Shaping a Minibinder Against a DUF192 Protein

A tryptophan sits in a loop on the target, its broad aromatic ring forming part of a site where greasy side chains mingle with positive charges. The target is a DUF192 domain-containing protein from Sporomusaceae, and the binder is a helical miniprotein of 83 residues. Structures and outcomes alike are computed rather than measured, with each effect judged by comparing predicted interfaces.

Target sequence: MQLRNLSRSNQVLVEELQVADTVWKRLRGLLGRKQLGENEGMVIVPSNAVHTIGMAFALDLLFLGCDGTILKVEPDVRPWRMRFCWKAHAVVELPAGSLQHLSCQVGEQVAWN

Starting binder: SKKERARKILRKALEYYEKNGDPTPENIEKAKELFAKLLDAVADDDEEEADAIVEELKKLFKDPEVYKMMRVYVYEAQAELKN

That tryptophan is target W80. The binder's third helix lies against it and against target residues R81 through F84, while its fourth helix reaches target L27, L31, H51 and I53. Each step is compared with the working design, meaning the best sequence so far.

What happens with E to K at position 55, Q to F at position 78 and N to M at position 83? The variant is predicted to bind more weakly. Binder E55 normally forms a salt bridge with target R81, so lysine plausibly turns attraction into repulsion. Binder Q78 rests on target A49 and M82, while binder N83 has no steady partner. The variant cannot be placed reliably, leaving its contacts unknown.

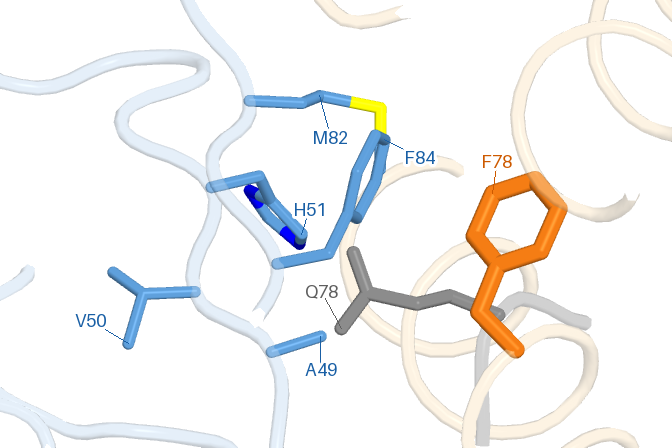
Q to F at position 78 near target A49, H51 and M82, with the old side chain gray, the new one orange and target residues blue. Here and below, any dashes link polar atoms that lie close in one sampled model; the text goes by what most predictions agree on, which may be fewer bonds.

How about D to E at position 45, R to M at position 71 and Q to L at position 78? Predicted binding is weaker. The binder's loop residue D45 ordinarily hydrogen bonds to target W86, and binder R71, on the fourth helix, lies against target L31, H51 and I53. The substitutions lengthen an acid and make two polar positions greasy, but without a dependable pose their effects remain unclear.

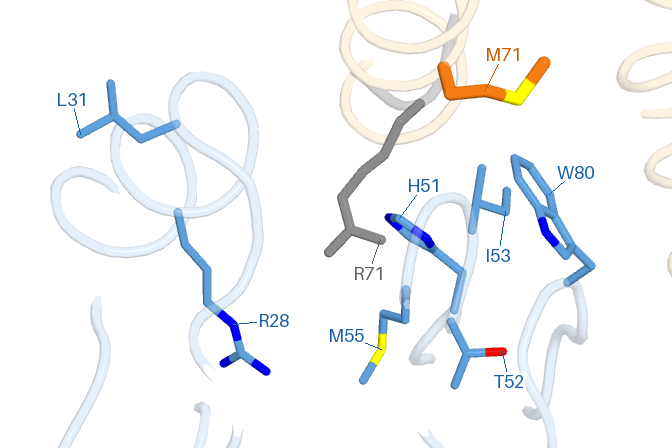
R to M at position 71, beside target L31, H51 and I53.

What follows from E to D at position 55, R to F at position 71 and N to A at position 83? This combination is expected to bind more weakly. The shorter acid keeps the salt bridge to target R81, and position 83 still has no steady contact. Phenylalanine, however, touches only target I53, and the hydrogen bonds from position 71 to target H51 and I53 disappear. That loss may outweigh a new salt bridge between binder D51 and target R81.

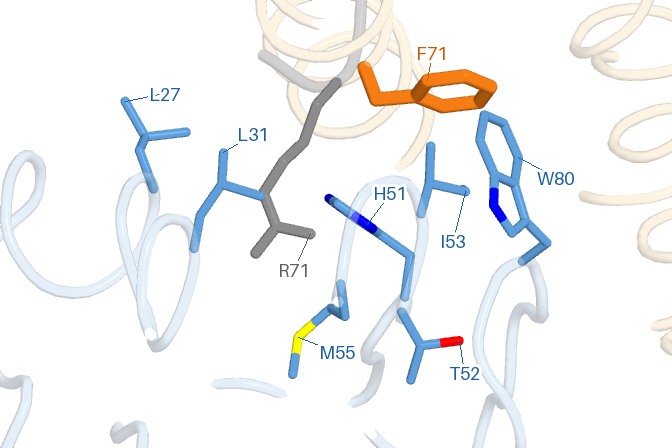
R to F at position 71, with target L31, H51 and I53.

What of D to I at position 46, F to W at position 61 and R to P at position 71? Far weaker binding is predicted. The original loop residues at 46 and 61 only graze target F84 and W80, respectively. Proline lacks an amide hydrogen and tends to disrupt helices, making position 71 the natural suspect, though no trustworthy arrangement emerges to confirm it.

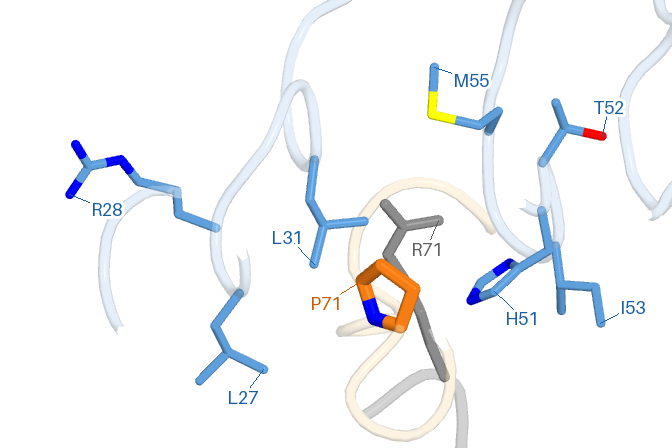
R to P at position 71, near target L27, H51 and I53.

And D to T at position 46, D to M at position 51 and R to Q at position 71? These are predicted to make the design bind far more weakly. Binder D51, on the third helix, normally pairs with target R83 and hydrogen bonds to the backbone of target M82. Methionine has no charge and accepts hydrogen bonds poorly, which may help explain why the variant finds no convincing placement.

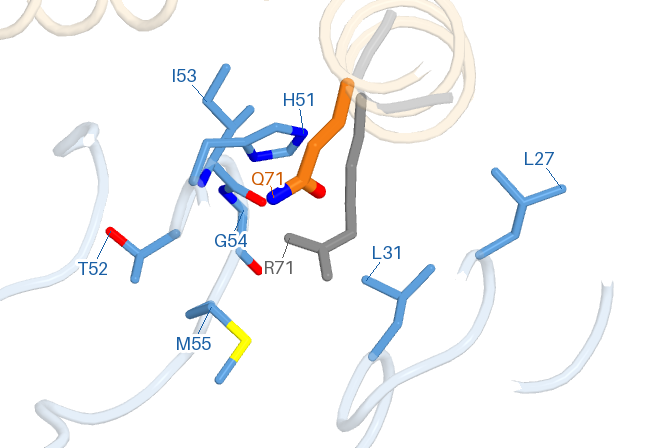
R to Q at position 71, laid onto the earlier pose beside target H51 and I53.

How does the binder respond to R to K at position 71 and V to L at position 72? It is predicted to bind more weakly. Lysine retains arginine's packing partners and the hydrogen bonds to target H51 and I53, while leucine settles against target L27, which valine only brushes. The contacts do not explain this outcome.

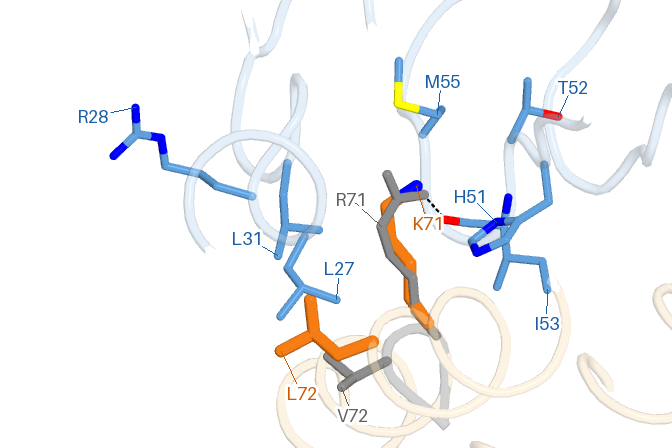
R to K at position 71 and V to L at position 72, with target L27, H51 and I53.

What comes of D to Q at position 45, D to Y at position 46 and Y to S at position 75? The variant is predicted to bind more tightly and becomes the working design. Glutamine stays against target F84 and W86, hydrogen bonding to the latter's backbone, while position 46 remains peripheral. Serine trades tyrosine's packing against target L27 for a hydrogen bond to target H51. Binder E76 now meets target L27, and binder K82 reaches target P46 and S47. A small hydroxyl group may suit the histidine, but the effects of the three substitutions cannot be separated.

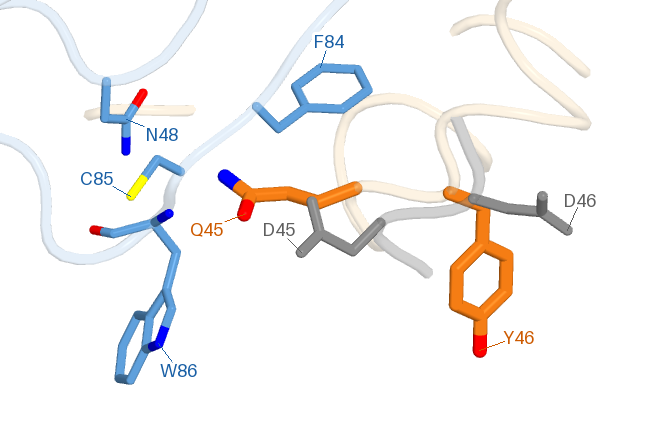
D to Q at position 45 and D to Y at position 46, near target F84 and W86.

From there, what do Y to F at position 67, S to K at position 75 and Q to F at position 78 do? Modelled binding becomes far weaker. Binder F67 keeps target W80 but loses G54, and binder K75 exchanges the bond to target H51 for contact with L27. Binder F78 spreads across target A49, H51, M82 and F84, yet the pose shifts and binder R71 loses its hydrogen bonds. Added bulk may be displacing the fourth helix.

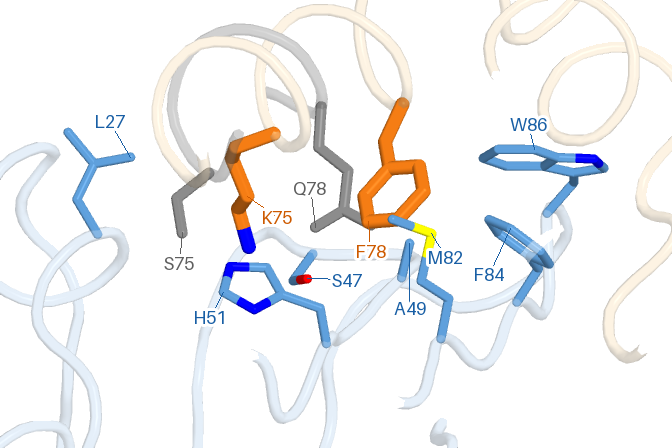
Q to F at position 78 and S to K at position 75, among target L27, H51 and M82.

What if the substitutions are E to D at position 47, R to E at position 71 and K to E at position 82? The design is expected to bind far more weakly. Binder E47 ordinarily forms a salt bridge with target K72 and a hydrogen bond to the backbone of target F84, and aspartate may be too short for both. Two charges also reverse on the fourth helix, and with no reliable pose the cause stays open.

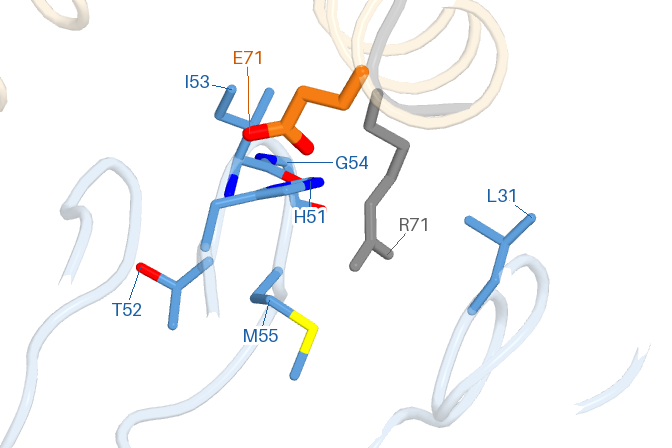
R to E at position 71, overlaid on the earlier pose near target L31, H51 and I53.

Where do E to R at position 47, R to L at position 71 and S to L at position 75 lead? They lead to far weaker predicted binding. Arginine would put a positive charge near target K72, and leucine's side chain cannot replace serine's hydrogen bond to target H51. Either could matter, though the variant's placement is too uncertain to tell.

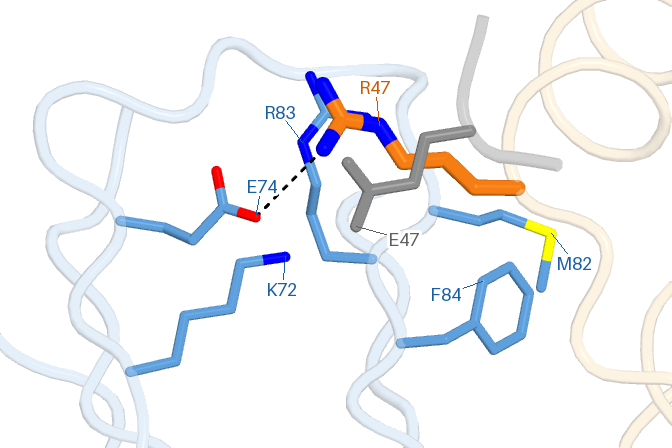
E to R at position 47, beside target K72, E74 and F84.

How do R to A at position 71, S to A at position 75 and Q to F at position 78 fare? The result is predicted to bind more weakly. Both alanines make backbone hydrogen bonds to target H51, but the serine hydroxyl is gone, as is the bond to the backbone of target I53. Position 78 moves from target A49 to H51 and M82. The new packing may not repay the lost polar contacts.

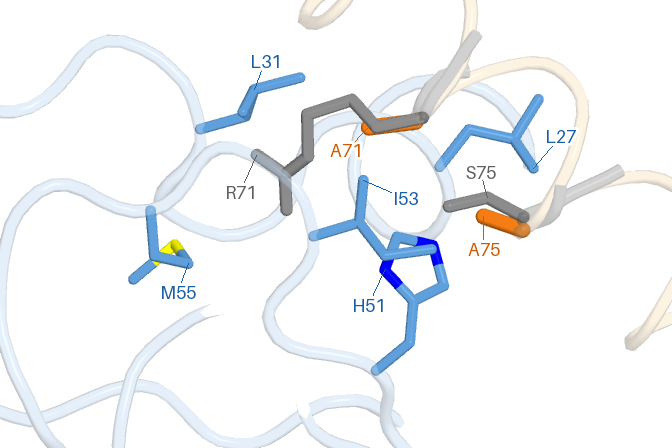
R to A at position 71 and S to A at position 75, with target L27, H51 and I53.

What is the effect of D to P at position 51 and E to P at position 76? The variant is predicted to bind far more weakly. Proline cannot reproduce binder D51's salt bridge to target R83 or its hydrogen bond to the backbone of target M82, and at position 76 it replaces a side chain resting on target L27. Both contacting helices may also be distorted, although the complex is too poorly defined to show it.

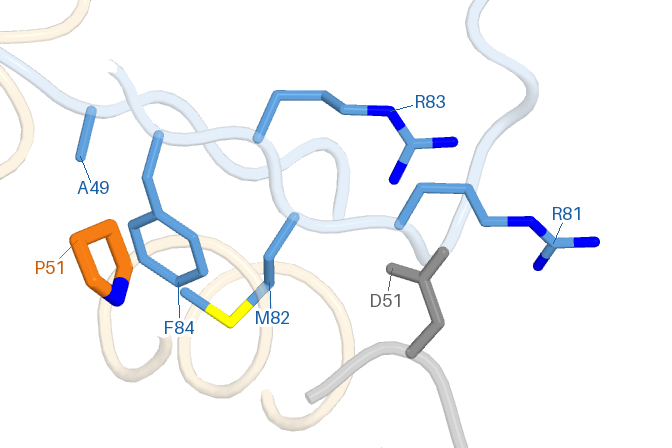
D to P at position 51, superimposed on the earlier pose near target R81, M82 and R83.

What about Y to L at position 67 with R to H at position 71? Predicted binding is essentially unchanged, so the working design stays. Leucine covers target G54 and W80 as tyrosine does, suggesting that a ring may be dispensable here. Histidine preserves the hydrogen bonds to target H51 and I53 and adds one to target R26, without an evident net benefit.

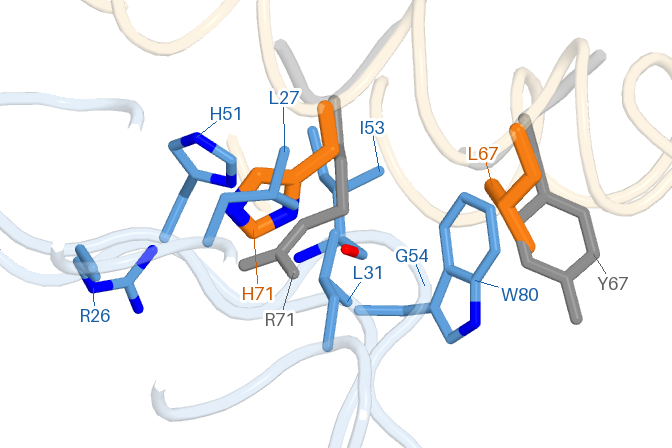
R to H at position 71 and Y to L at position 67, near target R26, H51 and W80.

What happens with Y to M at position 46 and R to S at position 71? This variant is expected to bind more tightly and takes over as the working design. Methionine, like tyrosine, only skims target F84. Serine gives up packing against target L31 and H51 but keeps the hydrogen bonds to H51 and I53. Binder V72 now rests on target L27, which binder E76 leaves, and binder S75 and E76 both reach target V23. A small polar residue may let the helix settle more comfortably, though neither substitution is tested alone.

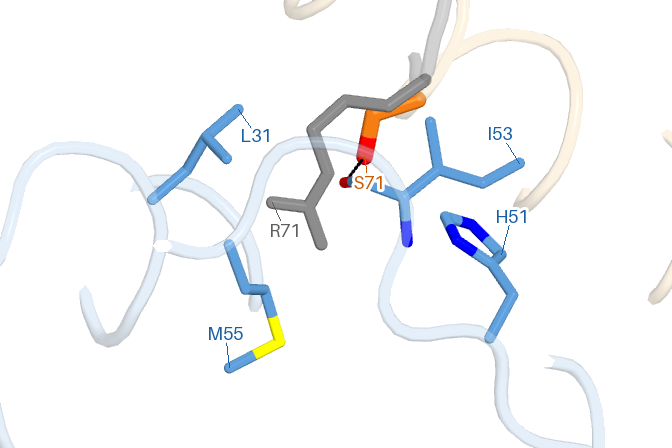
R to S at position 71, beside target L31, H51 and I53.

How do Q to R at position 45, F to L at position 61 and Q to M at position 78 compare? Computed binding is about the same, and the substitutions are not kept. Arginine stays against target F84 and W86 but loses the hydrogen bond, while position 61 still only grazes target W80. Methionine extends the packing from target M82 to A49, V50 and H51, as binder M70 and E76 lose target W80 and V23, respectively. The gains and losses may cancel.

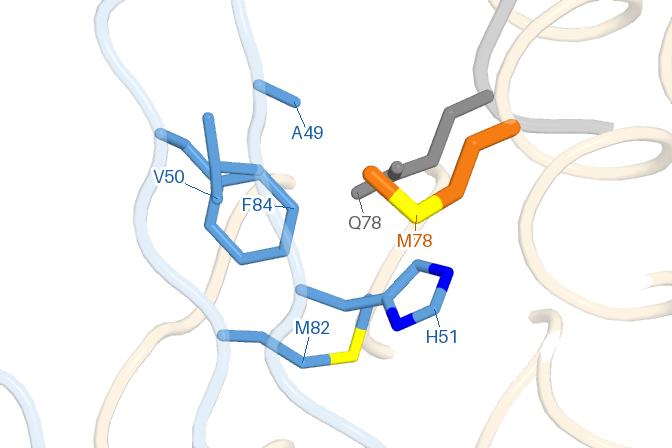
Q to M at position 78, among target A49, V50, H51 and M82.

And M to A at position 46 with E to F at position 47? The prediction is for far weaker binding. Position 46 hardly meets the target, whereas phenylalanine at 47 removes the acid that pairs with target K72 and bonds to the backbone of target F84. That loss seems the likelier cause, though the variant has no settled pose to inspect.

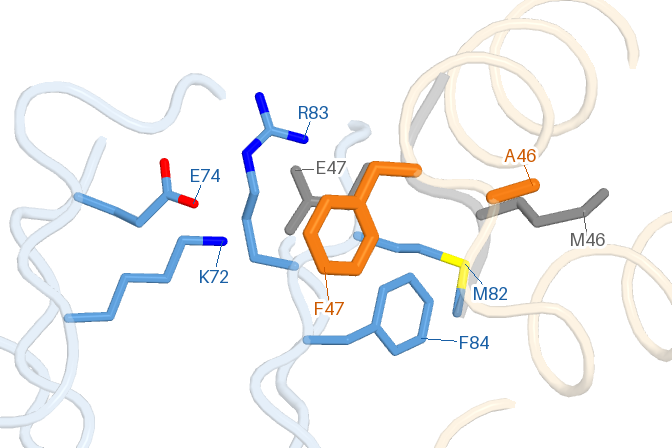
E to F at position 47 and M to A at position 46, near target K72, R83 and F84.

The best design overall carries D to Q at position 45, D to M at position 46, R to S at position 71 and Y to S at position 75. It is predicted to bind far more tightly than the start, and its interface is modelled with confidence.

Final binder: SKKERARKILRKALEYYEKNGDPTPENIEKAKELFAKLLDAVADQMEEEADAIVEELKKLFKDPEVYKMMSVYVSEAQAELKN

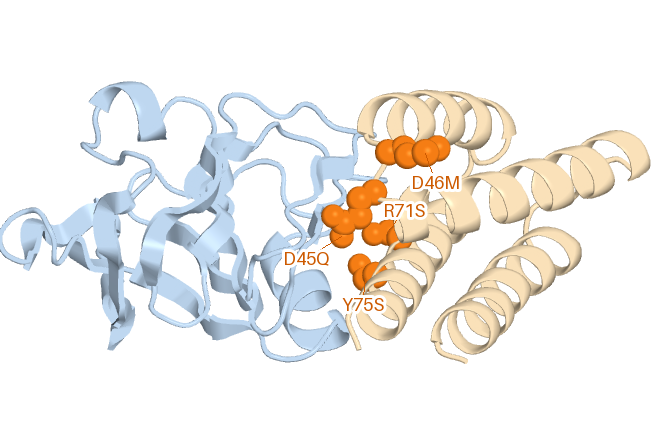
The whole final complex, with the target pale blue, the binder pale orange and the side chains that differ from the start as orange spheres.

So what does this target want from a binder? The predictions favor acids on the third helix, with binder E47, D51 and E55 facing target K72, R83 and R81, respectively. Every variant that alters 47 or 51 is predicted to bind far more weakly, although each carries other substitutions too. Beside these acids, compact nonpolar residues at binder positions 42, 50, 54 and 74 cover target I53, W80, M82 and F84, and a larger hydrophobic side chain at 67 lies against target W80.

The favored design also has small polar side chains at 71 and 75, with hydrogen bonds to target H51 and I53, and a glutamine at 45 that bonds to the backbone of target W86. Position 46 appears more forgiving. The predictions argue against removing or reversing the third helix's negative charges, putting proline in either contacting helix, and placing bulky greasy residues at 71 or phenylalanine at 78.